# Changing a nanobody against an HMA domain protein, residue by residue

The target was an HMA domain-containing protein from the Bacteroidota/Chlorobiota group, and the sequence shown may be just one domain of it.

Target sequence: MDVLVFKTNVKSKNALRDIQLQLSQIPDILKWNLDLADCDKVLRIETISLSAQKIIDILHTLGFQCEEL

Starting nanobody: QVQLQESGGGLEQAGDSLRLSCAASGLIDDNTIYGWFRQAPGKEREFVAYIFVGSGYTYYTNSVKGRFTISRDNAKNTVYLQMNSLKPEDTAVYYCARLDRSLTEGGRELNIYWGQGTQVTVSS

The predicted pose of the binder on its target:
Amino acid sequence: MDVLVFKTNVKSKNALRDIQLQLSQIPDILKWNLDLADCDKVLRIETISLSAQKIIDILHTLGFQCEEL
Amino acid sequence: QVQLQESGGGLEQAGDSLRLSCAASGLIDDNTIYGWFRQAPGKEREFVAYIFVGSGYTYYTNSVKGRFTISRDNAKNTVYLQMNSLKPEDTAVYYCARLDRSLTEGGRELNIYWGQGTQVTVSS
Repeated sequence: MDVLVFKTNVKSKNALRDIQLQLSQIPDILKWNLDLADCDKVLRIETISLSAQKIIDILHTLGFQCEEL
Repeated sequence: QVQLQESGGGLEQAGDSLRLSCAASGLIDDNTIYGWFRQAPGKEREFVAYIFVGSGYTYYTNSVKGRFTISRDNAKNTVYLQMNSLKPEDTAVYYCARLDRSLTEGGRELNIYWGQGTQVTVSS
């Protein structure tokens, strides 16, 4: 089990909904959250074996910045 | 209500095999995950294996890969852990777990339901 943490520029509930739809399709993700009140919009993911690059690619495809912390 | 009851634990010799069973109840869906965890004396509870109800996909911790197999009987909602080539390091209380993943406004949450545990002891 791994914890992945990213800084993002996700700023709205609509953007979060789009991320939710993509992440829901990945069975390896056990738990995740993004706090819109946080200044860095940190995305935290608990996963079995997913690579950080997979998450970065998803956010980039949706039009967001994503940097592993 | 989710209920989990493990059975099949016991005392084995190194190199032997043992099959654990977990009788599960409660409504399931494609987001449900069943798993086995174990806890040796003085250590934290550790992940052993997962099986995903929706896809049937399985995952194993490295130390058991190739020796242990998780499976599920779809009709009986029973989860199994076949443990082959047992080692003394496999000695632990084995817990069946159900992991329910649910959507929240800010992400996905995980609720874990635990069984009571079954002791597996492997002597050299």

Residues are numbered sequentially along each chain, without an antibody numbering scheme. All structures and binding outcomes here were predicted by computation, and none was measured.

## The site

The site on the target included a strand running from I29 to L34, helical residues such as K13, L16 and Q20, and a loop patch around P27, D28, I48 and S49.

The starting nanobody laid its CDR3 loop along the strand, with G106 and R108 making backbone-to-backbone hydrogen bonds to target L34 and W32. The backbone of binder T104 and G107 also bonded to target Q20. In CDR2, the aromatic residues Y50, F52 and Y59 covered the loop patch. Each variant was made from the best design so far and compared with it.

## F52Y+E105D

F52Y in CDR2 and E105D in CDR3 together came out behind the starting design in the prediction. F52 had rested against target P27 and I48, while E105 had formed a salt bridge with target K13. The changes added a hydroxyl to the ring and shortened the acid. The variant could not be placed reliably on the target, so the cost could not be traced to either one.

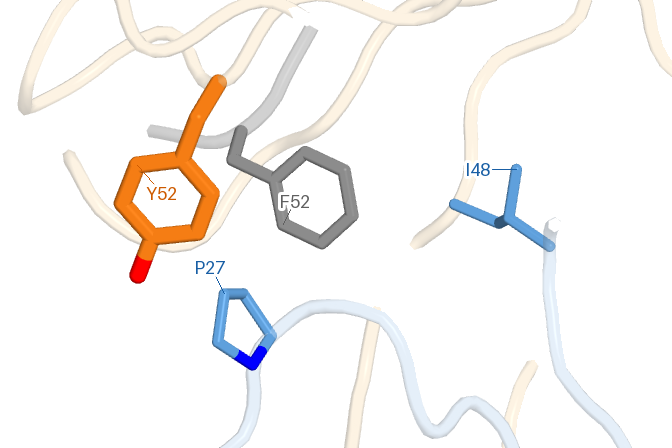
F52Y beside target P27 and I48, with the old side chain in gray, the new one in orange and target residues in blue. Only one of the repeated predictions is pictured each time, with dashes for its possible hydrogen bonds; the text follows the consensus of the predictions, so the two can differ.

## L99F

L99F, in CDR3, scored below the starting design. The leucine had made no consistent contact with the target, and the variant's binding geometry was uncertain, so the contacts did not explain the loss.

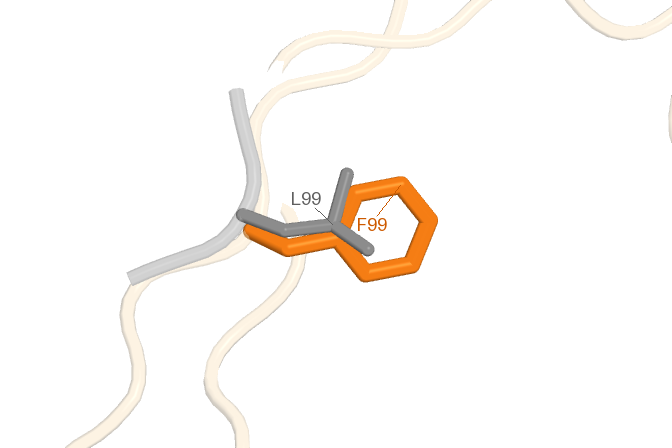
L99F, with no target residue near enough to be drawn.

## L110K

The calculation disfavored L110K, another CDR3 change. L110 had leaned on target K31. A lysine there may have brought like charges together, although the model gave no dependable arrangement in which to check this.

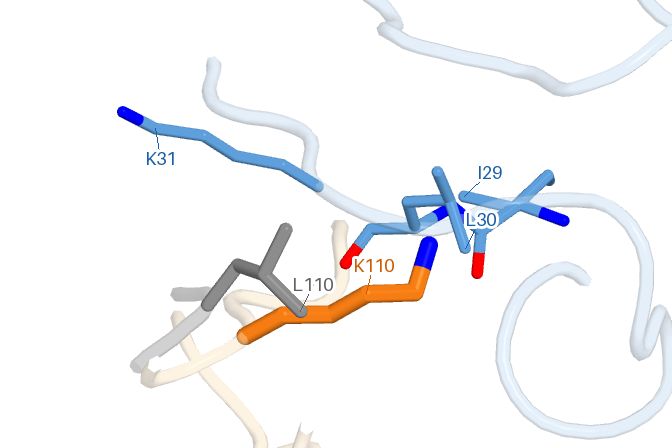
L110K overlaid on the earlier design's pose, with target I29, L30 and K31.

## Y59N

Y59N, in CDR2, came out far ahead in the prediction and became the best design so far. The tyrosine had hydrogen-bonded to target D28 and lain against D28 and I48. Asparagine kept the hydrogen bond with a much smaller side chain.

Nearby, binder Y50 and Y57 gained hydrogen bonds to D28, and Y57 settled against target P27. Removing the ring probably let these neighbors gather around the aspartate, whose carboxylate can accept several donors. That apparently outweighed the loss of binder F52's contact with I48 and binder R101's bonds to the target backbone.

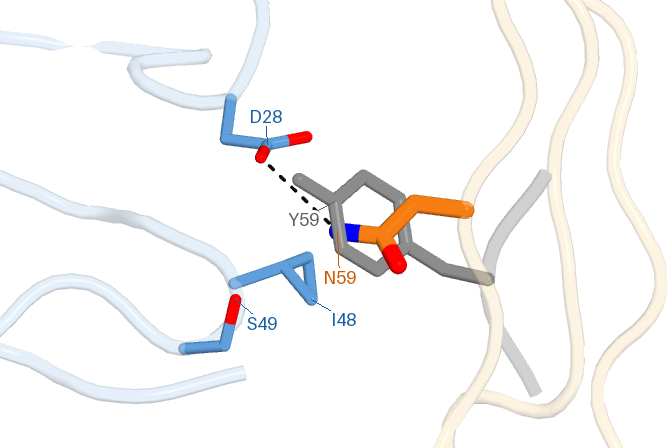
Y59N with target D28, I48 and S49.

## E105R

With E105R, the modelled interaction got much weaker. In the Y59N design, E105 only grazed target K13 and L16, so there was little direct contact to lose. Repulsion between the arginine and K13 was a plausible cause, but the variant had no reliable placement to confirm it.

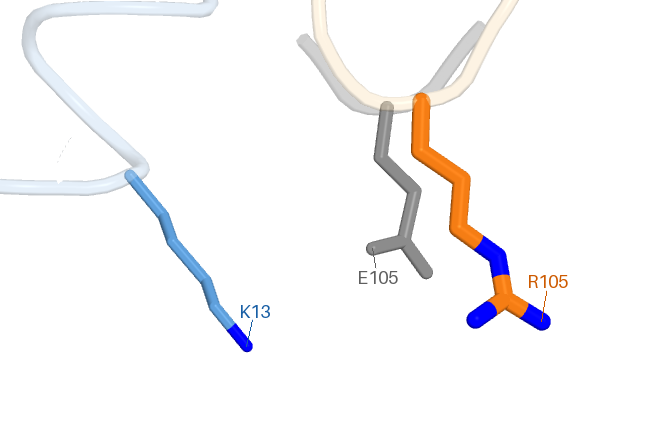
E105R with target K13.

## G106T

G106T scored above the Y59N design and was carried forward. Glycine had offered only its backbone bond to target L34. Threonine kept that bond, touched target L16 and hydrogen-bonded to target N33. With both a methyl and a hydroxyl, it seemed suited to a spot between a nonpolar residue and a polar one.

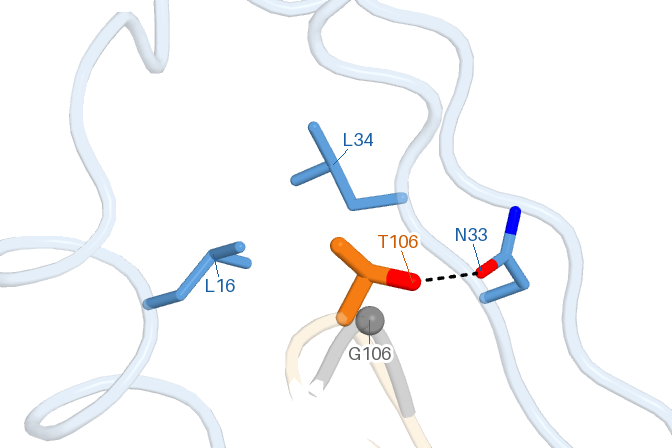
G106T with target L16, N33 and L34.

## Y50L+R108Q

The Y50L+R108Q variant was expected to be a stronger binder, and both changes joined Y59N and G106T in the best design so far. In CDR2, leucine kept the tyrosine's contact with target I48 but gave up those with D28 and L30.

In CDR3, R108 had by this stage held only its backbone bond to target W32. Glutamine preserved it, nestled against W32 and added hydrogen bonds to the backbone of target I29 and L30. An amide can both donate and accept, which may suit an exposed strand edge. Elsewhere, binder L99 reached target L30 and binder R101 bonded to the backbone of target I26 and I29, while binder L110 left target K31. Neither change was tried alone, so the credit belonged to the pair.

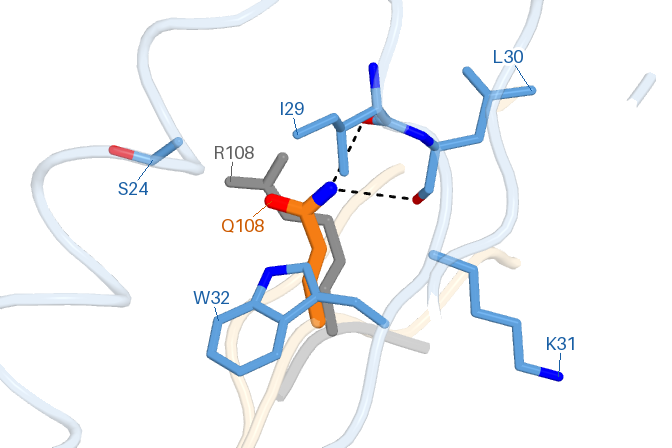
R108Q with target S24, I29, L30, K31 and W32.

## N59Y+T106G

N59Y+T106G restored two starting residues and was disfavored by the calculation. N59 now had hydrogen bonds to both D28 and S49 of the target. Tyrosine lost the S49 bond, and binder Y57 came away from target P27 and D28. Glycine gave up the threonine's contacts with target L16 and N33. This variant alone could not show which loss mattered.

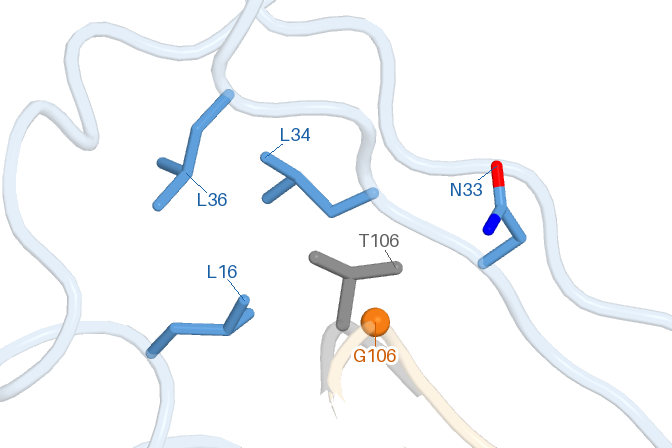
T106G with target L16, N33, L34 and L36.

## T106W+Q108W

T106W+Q108W came out far behind in the prediction. Both tryptophans kept their backbone bonds to the strand and found surface to cover: W106 met target L34, D35 and L36, and W108 met target S24, I29 and W32.

However, the side-chain hydrogen bonds of T106 and Q108 disappeared, as did the bonds from binder T104 and G107 to target Q20 and from binder R101 to target I26. The bulky rings probably shifted the loop, at a cost their extra surface could not repay.

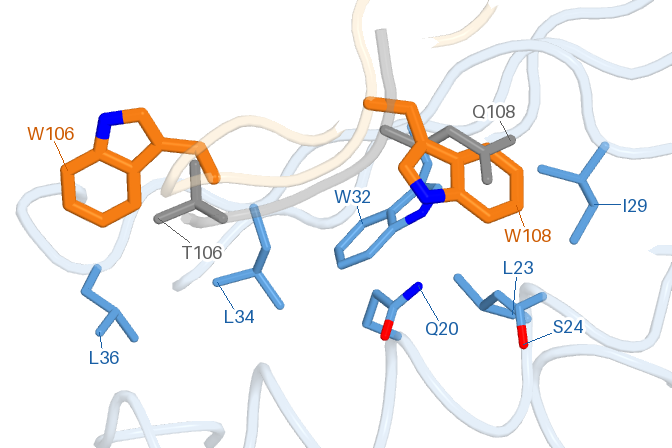
T106W and Q108W with target Q20, L23, S24, I29, W32, L34 and L36.

## N59Y

On its own, N59Y scored below the best design so far. Tyrosine still reached target D28 and I48, but the S49 bond went, and binder Y57 again lost its hold on D28. Regained contacts from binder F52 and R101 did not make up the difference. This supported the idea that position 59 mattered partly through the room it left its neighbors.

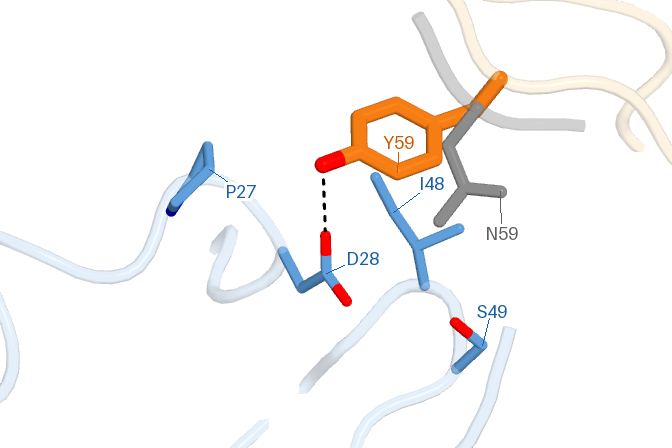
N59Y with target P27, D28, I48 and S49.

## N59Y+L103Y

The modelled interaction got weaker with N59Y+L103Y. In CDR3, Y103 kept the leucine's contact with target Q20 and extended to S24. In CDR2, the bonds from position 59 to target S49 and from Y57 to target D28 were lost once more. N59Y could account for the outcome, leaving the effect of L103Y unclear.

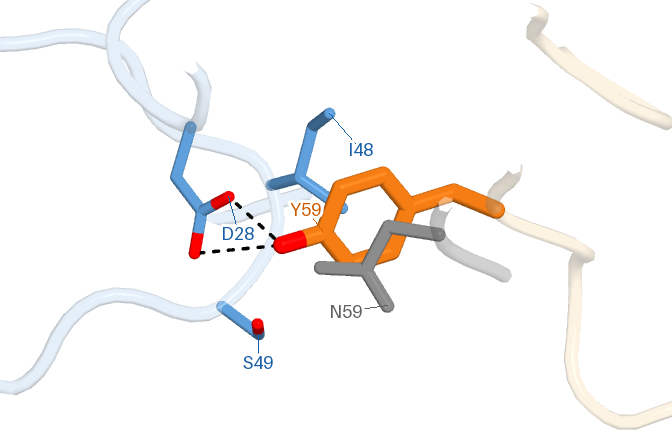
N59Y, from the paired variant, with target D28, I48 and S49.

## T106G

T106G alone came out about level in the prediction, and threonine stayed. Glycine lost the contacts with target L16 and N33 but kept the backbone bond to L34. The threonine's earlier advantage may have depended on the design before Y50L+R108Q. The result also pointed to N59Y as the main cost in N59Y+T106G.

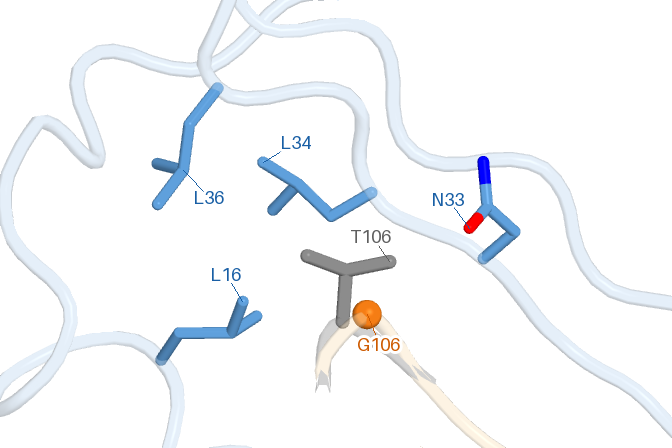
T106G alone, with target L16, N33, L34 and L36.

## G107F

G107F was expected to give a much weaker binder. The glycine backbone had bonded to target Q20, whereas phenylalanine lay against target N33. Binder T106 lost its bond to N33, and binder E105 lost the salt bridge it had regained with target K13. The loop may have needed glycine's small size or its unusual backbone freedom.

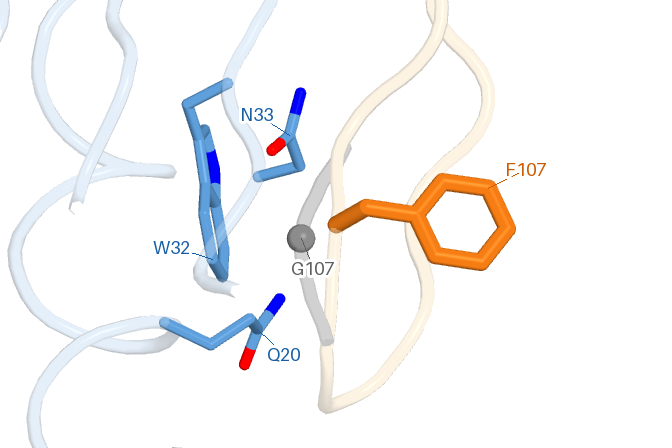
G107F with target Q20, W32 and N33.

## G107R

G107R scored below the best design so far. Arginine likewise traded the bond to target Q20 for contact with N33, and binder T106 again lost its N33 bond. Similar losses from such different side chains suggested a problem of space or backbone shape.

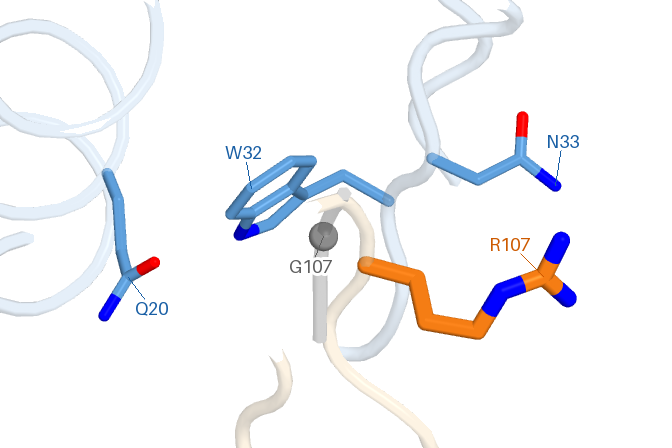
G107R with target Q20, W32 and N33.

## L99S+G107S

The calculation strongly disfavored L99S+G107S. L99 had been touching target L30 and G107 bonding to target Q20, but the variant yielded no trustworthy complex for comparison. Even serine may have been too much at 107, though removing the leucine could also have been responsible.

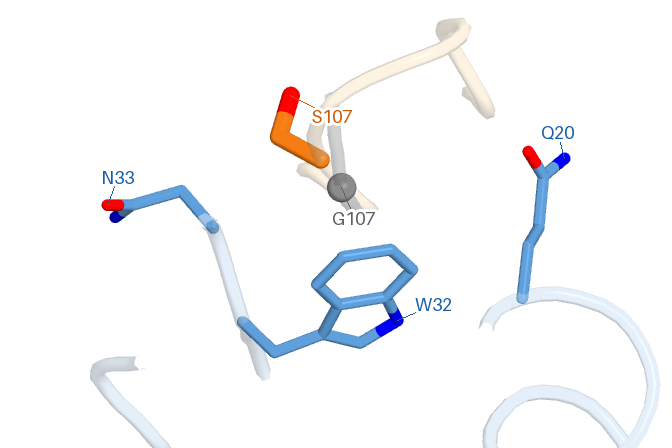
G107S with target Q20, W32 and N33.

## N59K+E109F

N59K+E109F came out behind in the prediction. Lysine formed a salt bridge with target D28 and kept the contacts with I48 and S49. E109 had only brushed target L30 and K31, and phenylalanine found no lasting contact. Lysine's length or the removal of an acid near K31 might have hurt, but the changes were not tested separately.

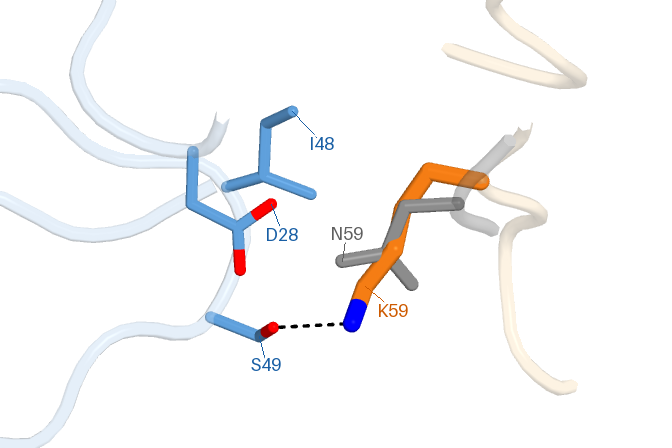
N59K with target D28, I48 and S49.

## F52D

F52D left the modelled interaction about unchanged and was not kept. Aspartate touched target P27 as phenylalanine had. Binder I33 and R101 gained contacts while L99 and L103 lost theirs, so the ring appeared dispensable in this design.

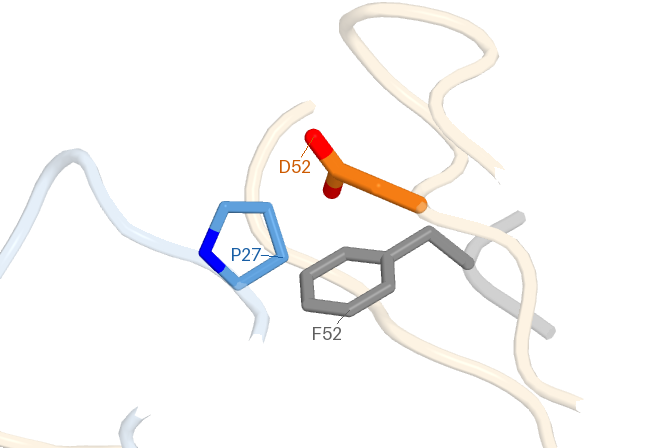
F52D with target P27.

## The final design: Y50L+Y59N+G106T+R108Q

The best design overall scored far above the start, and its interface was predicted with confidence.

Final sequence: QVQLQESGGGLEQAGDSLRLSCAASGLIDDNTIYGWFRQAPGKEREFVALIFVGSGYTNYTNSVKGRFTISRDNAKNTVYLQMNSLKPEDTAVYYCARLDRSLTETGQELNIYWGQGTQVTVSS

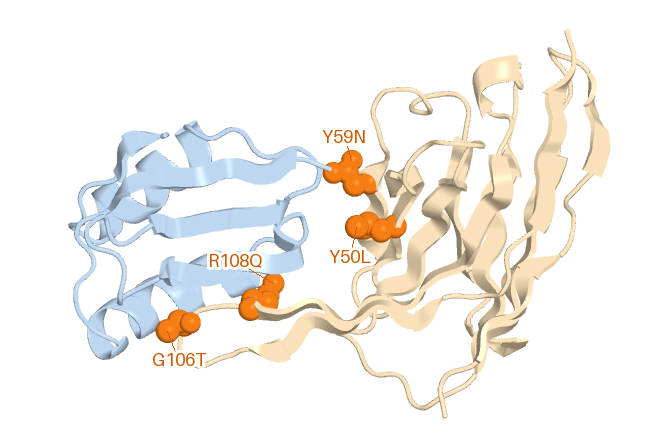
The final complex, with the target in pale blue, the binder in pale orange and side chains that differ from the start as orange spheres.

## What this target wants from a binder

Along the target's strand, the predictions favored a CDR3 paired backbone to backbone with W32 and L34 while also bonding to Q20 on the helix. Glycine was preferred at binder position 107, and either threonine or glycine served at 106. Glutamine at 108, which bonded to the strand's backbone, was favored together with leucine at 50 against target I48. Binder L99, R101 and L110 covered target L30, and E105 paired with target K13.

At the loop patch, the clearest preference was for a small polar asparagine at binder position 59, bonding to target D28 and S49 and apparently letting binder Y57 reach D28 too. Position 52 tolerated either phenylalanine or aspartate.

The predictions argued against tyrosine at 59, a large side chain at 107, paired tryptophans at 106 and 108, and positive charges at 105 or 110 beside the target's lysines. Overall, they favored compact side chains that preserved the surrounding hydrogen bonds.